A protein surface that combines clustered arginines with exposed hydrophobic side chains poses a double problem: a binder must accommodate charges that prefer water alongside groups that avoid it. Our target, a glyoxalase-related protein domain-containing protein from Pseudomonadota, presents such a site. All structures and changes in binding described here are computed, and none has been confirmed by measurement.

Target sequence: MNIHSIGEAKRRAAQLRKIAAEKGEPLPHGKALERVAREQGAHDWNTLRARLAKAEAPTPAPDFLALRRGSLVEGRYMNQPFTGRIVDVSAEGQTLRLSIHLDQAVDTVAFASFSNMRRRVSGTIGKDGQSAERTSNGIPHLMITRMNS

Starting minibinder, 94 residues: SNLSVEEIVKKLLEELKDDIEKDAKEEVKEWLEEDYEYVKKGEDNGLPIFVIERLLKIAKELNLSEKEVVKFMKEYSKAFKEEMLKQYEELKNQ

Structure prediction before any mutation:
């Protein structure tokens, strides 16, 4: 119902275009965006876009190299969400090697008949909180997304 | 070939015994007593990801069926867990 981002607005517009196409009444992309704007109480798309852009204003990125033993973190390991505690950290140039005790074990594989549950994970992250090691689909093995510094 | 899934997997684990010992030894170097207690109670510290990737490569090269892959992974994980417990106990007694 309420749209909170430019991405959501564009997805709604695409939805309207799909519905219109199914009825044989093509709806141009720009007109779909104007319709989304009116649905959201804005005079036009430029007004809605500006409103949503202000709401999306970026916050400063955390400095993940400030993580230390005892830090509480959130992230993803093998693309599975986790919360946990840093139990060991060592600097390796411009990266940190972390060892993390997870609050709940995560399943590190995507097989229907086999689970590989890990409660203790480790990895080396850079300033952006991401490991250089990645899955075949390009997802970092370890991503820290939030920290309690 | 008339080997069962169980016989194939058993043969593979015998061939990979040294890898299990080496990799488990490395894994437990980072363990705390807390980690050992979790694993001993049956809570998981399963296979490291690089081990998973190696096993999947072996399964592909040997054209293992889906059932064979699942059994292989389960039995390997069981053997690996047993070796991790053993290696950690040996490490503590140094």
């Amino acid at each position: 119902m309420n749209i909170h981002s430019i991405g959501e607005a564009k997805r709604r517009a695409a939805q309207l275009r799909k519905i219109a196409a199914e009825k044989g009444e093509p709806l141009p992309h720009g007109k779909a965006l104007e319709r989304v704007a009116r649905e959201q109480g804005a005079h036009d798309w430029n007004t809605l876009r500006a409103r949503l852009a202000k709401a999306e204003a970026p916050t400063p990125a955390p400095d993940f190299l400030a993580l230390r033993r005892g830090s509480l973190v959130e992230g993803r390991y093998m693309n599975q969400p986790f919360t946990g505690r840093i139990v060991d950290v060592s600097a390796e140039g411009q990266t940190l090697r972390l060892s993390i005790h997870l609050d709940q074990a995560v399943d590190t594989v995507a097989f229907a008949s086999f689970s590989n549950m890990r409660r203790r994970v480790s990895g080396t992250i850079g300033k952006d909180g991401q490991s250089a090691e990645r899955t075949s689909n390009g997802i970092p093995h370890l991503m820290i997304t939030r920290m309690n510094s | 070939s008339n080997l069962s899934v169980e016989e194939i997997v058993k043969k593979l684990l015998e061939e990979l015994k040294d890898d299990i010992e080496k990799d488990a030894k490395e894994e437990v170097k980072e363990w705390l007593e807390e980690d050992y207690e979790y694993v001993k109670k049956g809570e998981d510290n399963g296979l490291p990801i690089f081990v998973i990737e190696r096993l999947l490569k072996i399964a592909k090269e040997l054209n293992l069926s889906e059932k064979e892959v699942v059994k292989f992974m389960k039995e390997y994980s069981k053997a690996f867990k047993e070796e991790m417990l053993k290696q950690y106990e040996e490490l503590k007694n140094q």

In the starting model, binder helices 1 and 2 and the nearby loops face target H101, R118, R119 and R120, while helices 3 and 4 meet target Y77, M78, V109, F111 and F114. Each variant edits the incumbent, meaning the best binder design so far.

## Variant 1: D44->E

The thing to know about D44->E is that it leaves the predicted interaction about the same. Binder D44, in a loop, only grazes target M117, R118 and R119. Glutamate carries the same charge one methylene farther out and rests against target M117, apparently to little effect. The starting design remains the incumbent.

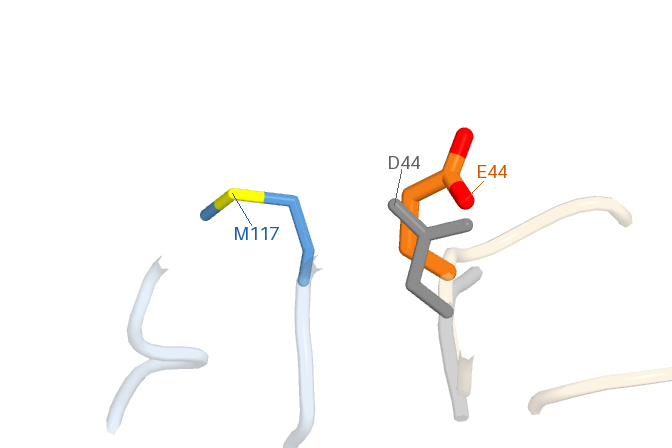
D44->E beside target M117, with the old side chain in gray, the new one in orange and the target in blue. Throughout, dashed lines are the polar contacts of just the one model drawn; the text counts only contacts that most of the models share.

## Variant 2: E27->R/I52->M

If E27->R/I52->M is introduced, binding is expected to stay about the same. On helix 1, binder R27 replaces a salt bridge to target R118 with a close approach of like charges, and leans on target R120. On helix 3, binder M52 only brushes target V109 and N116, where isoleucine fits snugly. Binder D44 gains a salt bridge to target R118, which may compensate. Neither edit is kept.

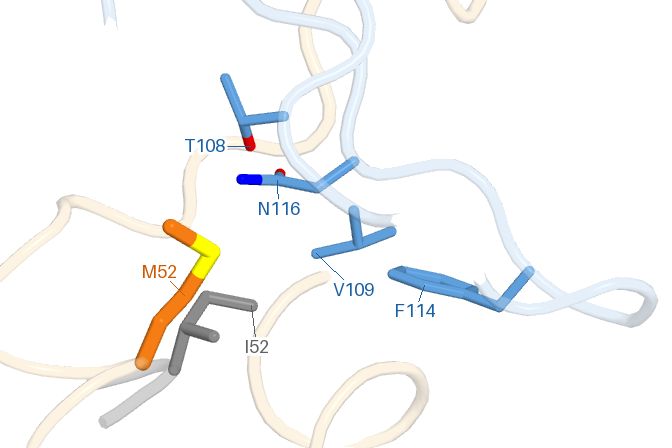
I52->M with target T108, V109, F114 and N116.

## Variant 3: D44->H

I'd call D44->H a winner for predicted binding. Where aspartate makes only glancing contact, histidine lies against target R118 and R120 and hydrogen-bonds to the backbone of target R119 and R120. Binder D35 also gains a hydrogen bond to target H101. Since glutamate makes little difference here, the likely advantage is a flat ring that can both pack and hydrogen-bond. H44 is carried forward.

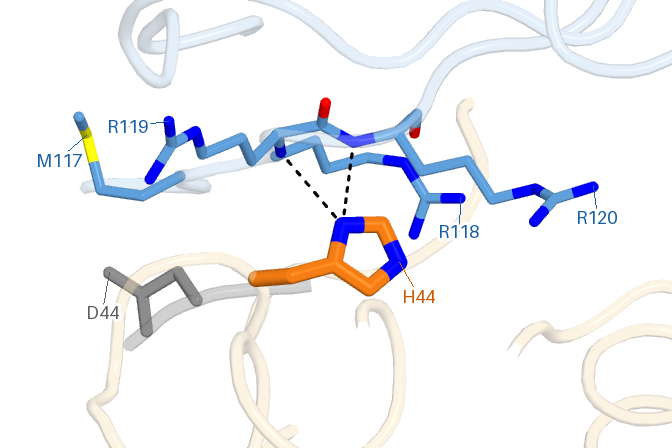
D44->H with target M117, R118, R119 and R120.

## Variant 4: I49->P

The thing to know about I49->P is that it weakens the modelled interaction. Binder I49, on helix 3, contacts target Y77, M78 and T108, and proline no longer reaches the threonine. Although hydrogen bonds appear elsewhere, binder D35 loses target H101 and binder E43 loses its salt bridge to target R119. Proline's constrained backbone may shift the neighboring loop. The incumbent keeps I49.

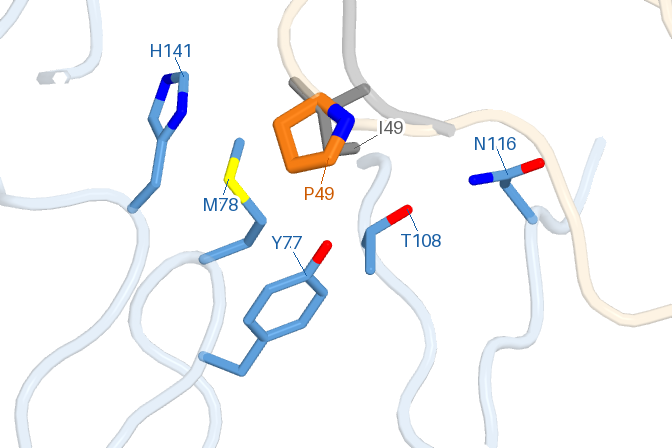
I49->P with target Y77, M78, T108, N116 and H141.

## Variant 5: Y38->L/I52->L

If Y38->L/I52->L is introduced, predicted binding weakens greatly. On helix 2, binder Y38 spans target H101 and R119, whereas leucine reaches only the arginine. Binder L52 keeps target V109 but loses target N116, and binder D35 no longer nestles against target H101. Hydrophobicity without the matching shape seems insufficient, though we cannot divide the blame between the edits. Both are discarded.

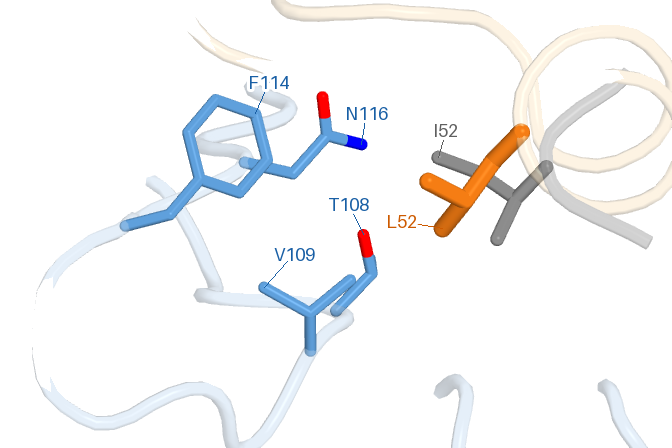
I52->L with target T108, V109, F114 and N116.

## Variant 6: Y38->L/P48->Y

I'd call Y38->L/P48->Y a heavy loser for predicted binding. The edits remove the ring lying against target H101 and R119 and replace a loop proline that skims target R118. The variant cannot be placed reliably on the target, so there are no new contacts to interpret. Leucine at binder position 38 is again a suspect, but is not isolated. The incumbent stands.

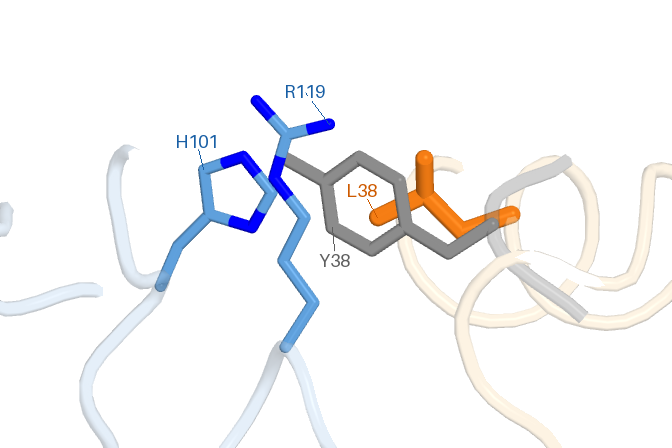
Y38->L with target H101 and R119.

## Variant 7: E43->Y/V69->L

The thing to know about E43->Y/V69->L is that it sharply weakens the computed interaction. Binder E43, in the loop, holds target R119 through both a salt bridge and a hydrogen bond between backbones; tyrosine makes no lasting contact. Binder D35 and Y38 also lose packing against target H101, as does binder H44 against target R120. On helix 4, either residue at position 69 touches target F111, so the lost acid is the likelier cause. Neither edit survives.

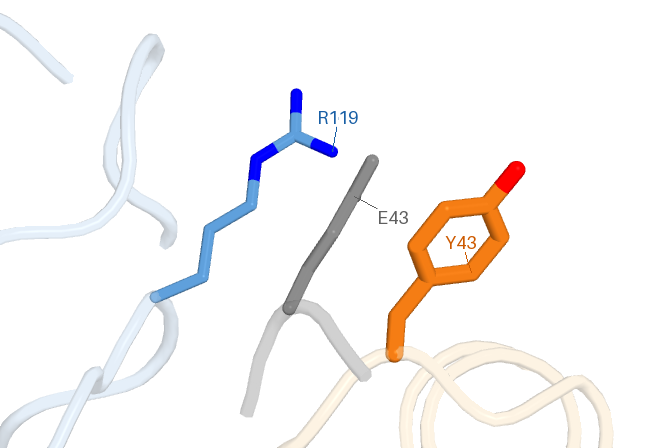
E43->Y with target R119.

## Variant 8: E27->D/E43->K

If E27->D/E43->K is introduced, binding is predicted to weaken. Binder D27 preserves the salt bridge to target R118, but binder K43 finds no stable partner, and the same neighboring contacts disappear as in variant 7. A positive lysine facing target R119 plausibly pushes the loop away, although the paired edit leaves this unproven. The incumbent is unchanged.

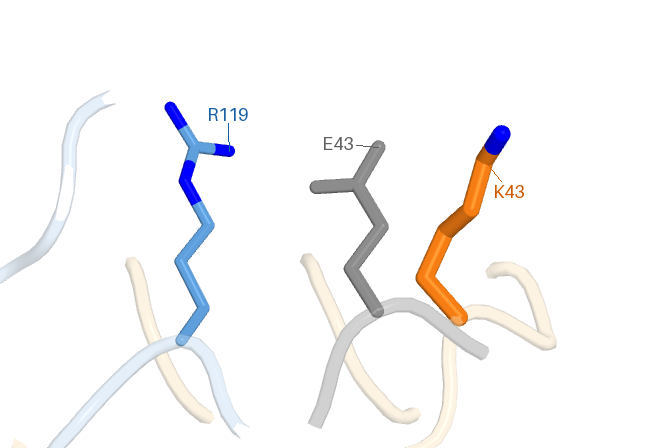
E43->K with target R119.

## Variant 9: D35->E/E43->D

I'd call D35->E/E43->D a loser by a wide margin for modelled binding. Binder D35, on helix 2, hydrogen-bonds to target H101 and forms a salt bridge with target R120, while binder E43 pairs with target R119. Neither replacement holds a contact, and binder Y38 and H44 lose part of their grip. Both charges are conserved, which suggests that side-chain length matters at one or both positions. The pair is dropped.

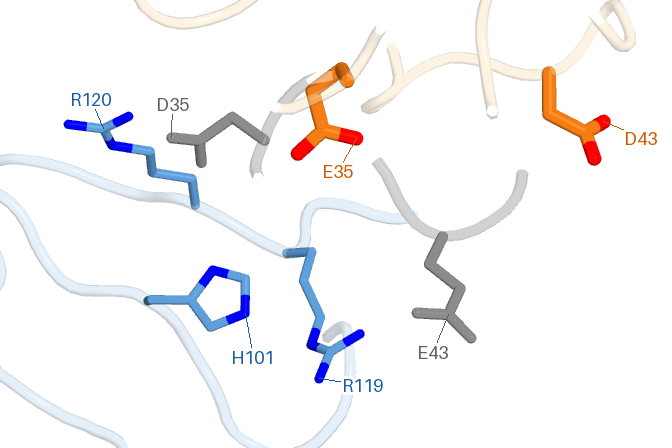
D35->E/E43->D with target H101, R119 and R120.

## Variant 10: M73->R

The thing to know about M73->R is that it severely weakens the predicted interaction. Binder M73, on helix 4, lies against target F111 and F114, a natural setting for a flexible nonpolar side chain. The arginine variant has no dependable bound arrangement, so we can only infer that burying a charge against these rings is costly. M73 stays.

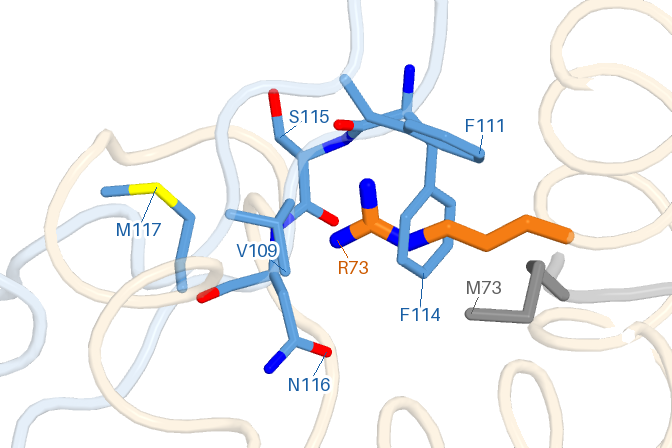
M73->R laid onto the incumbent's pose, with target residues including V109, F111 and F114.

## Variant 11: Y38->R

If Y38->R is introduced, binding is expected to weaken. Tyrosine's packing against target H101 and R119 gives way to a positive charge near that same arginine. Binder D35 also loses its hold on target H101. Binder N45 and L47 gain hydrogen bonds, but these apparently fail to offset the repulsion and lost packing. The incumbent retains tyrosine.

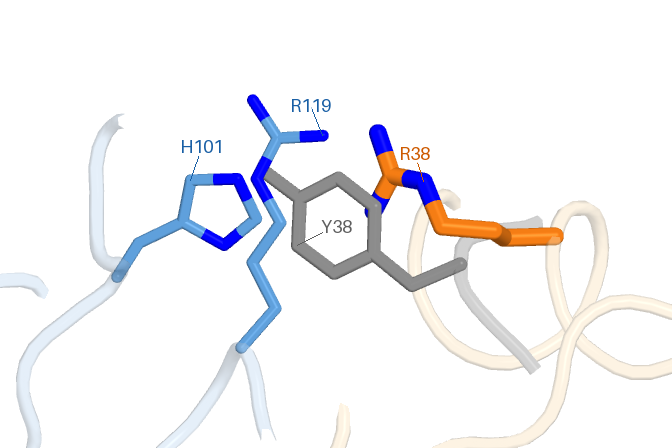
Y38->R with target H101 and R119.

## Variant 12: L32->D/Y38->W

I'd call L32->D/Y38->W a winner for computed binding. Binder L32, in a loop, contacts target V87 and H101, whereas aspartate merely grazes the histidine. Binder W38 keeps tyrosine's partners, target H101 and R119. The broader ring may cover them better, or the added acid may suit this basic surface; the contacts alone do not explain the gain. Both edits enter the incumbent.

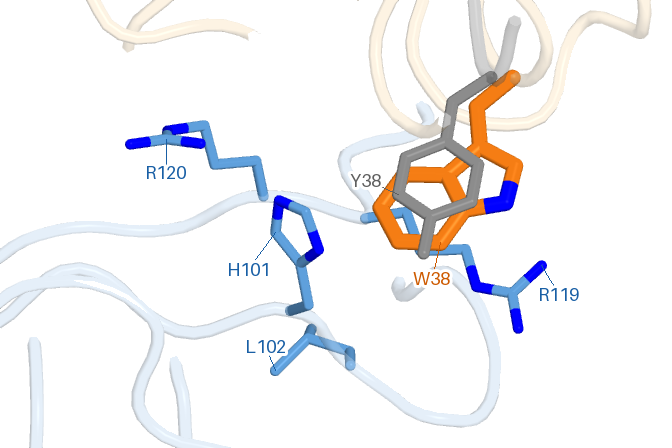
Y38->W with target H101, L102, R119 and R120.

## Variant 13: W31->F/N45->D

The thing to know about W31->F/N45->D is that it strengthens the predicted interaction. Both positions lie in binder loops. F31 settles against target R120, which the bulkier tryptophan hardly meets, and D45 retains the backbone hydrogen bond to target M117. Binder V70 also gains contact with target S113. A better ring fit and extra negative charge near the arginines are both plausible causes. The edits go forward together.

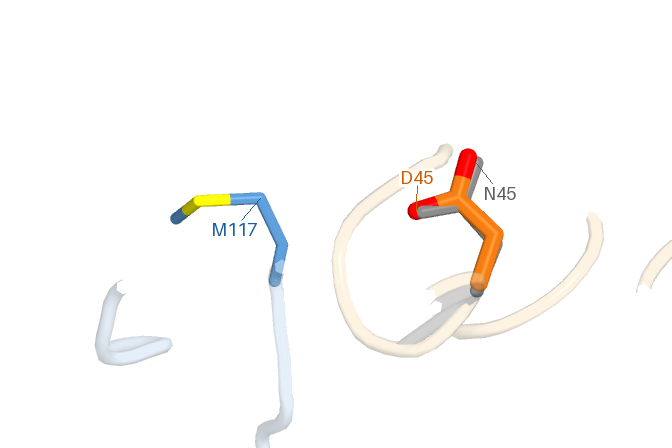
N45->D with target M117.

## Variant 14: E43->K

If E43->K is introduced alone, modelled binding weakens greatly. The salt bridge and backbone hydrogen bond to target R119 vanish. Binder H44 also loses its hydrogen bonds to the backbone of target R119 and R120, and binder D45 lets go of target M117. This isolates an edit that variant 8 could only implicate, and suggests that the glutamate anchors the surrounding loop. E43 stays.

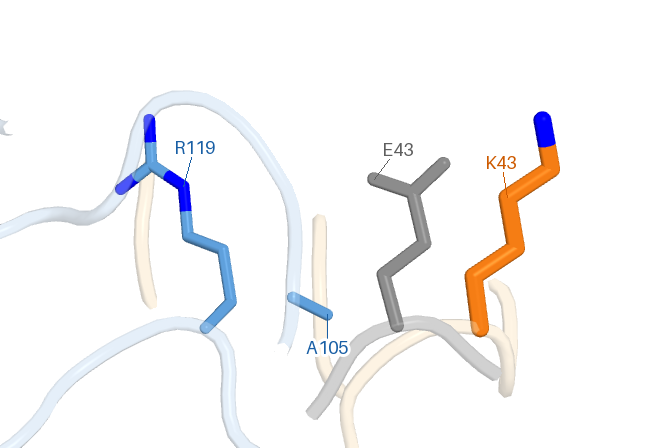
E43->K with target A105 and R119.

## Variant 15: V70->I

I'd call V70->I neutral for predicted binding. On helix 4, binder V70 sits against target S113, while the larger isoleucine only skims target S113 and F114. Binder E34 loses a salt bridge to target R85, and binder M73 loses target F111. The contacts do not explain why these losses cost so little. The edit is not adopted.

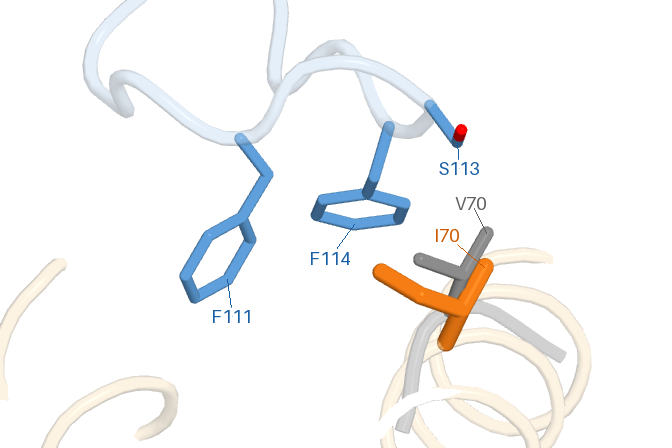
V70->I with target F111, S113 and F114.

## What this target wants from a binder

The best design overall is variant 13, carrying W31->F/L32->D/Y38->W/D44->H/N45->D. It is predicted to bind far better than the start, and its interface is modelled with confidence.

Final sequence: SNLSVEEIVKKLLEELKDDIEKDAKEEVKEFDEEDYEWVKKGEHDGLPIFVIERLLKIAKELNLSEKEVVKFMKEYSKAFKEEMLKQYEELKNQ

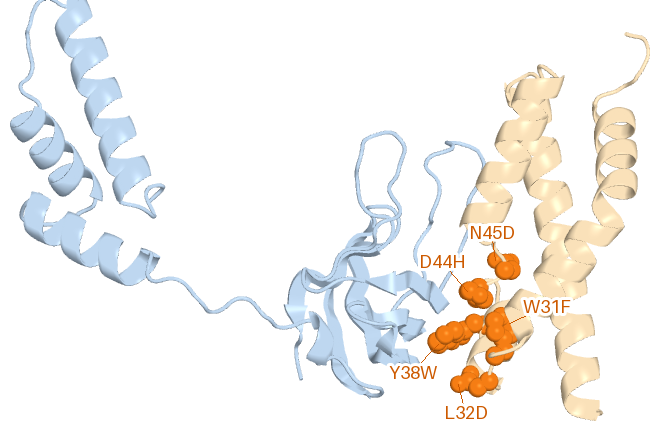
The final complex, with the target in pale blue, the binder in pale orange and side chains that differ from the start as orange spheres.

Around the target's arginines, the predictions favor precisely placed acids accompanied by rings. Binder E43 pairs with target R119, and binder D35 with target H101 and R120. Histidine at binder position 44, the only gain traced to a single edit, adds packing and hydrogen bonds within a loop that binds the target's backbone. An aromatic residue appears preferred at binder position 38, although W38 is supported only together with D32, as F31 is with D45.

On the hydrophobic side, the predictions favor keeping nonpolar partners: binder I49 against target Y77 and M78, and binder M73 against target F111 and F114. Binder positions 27 and 70 appear more tolerant.

The predictions argue against positive charge at binder positions 38, 43 and 73, proline at 49, and probably leucine at 38. They also disfavor exchanging the acids at 35 and 43, so a complementary charge seems useful only when its side chain has the length to meet its partner.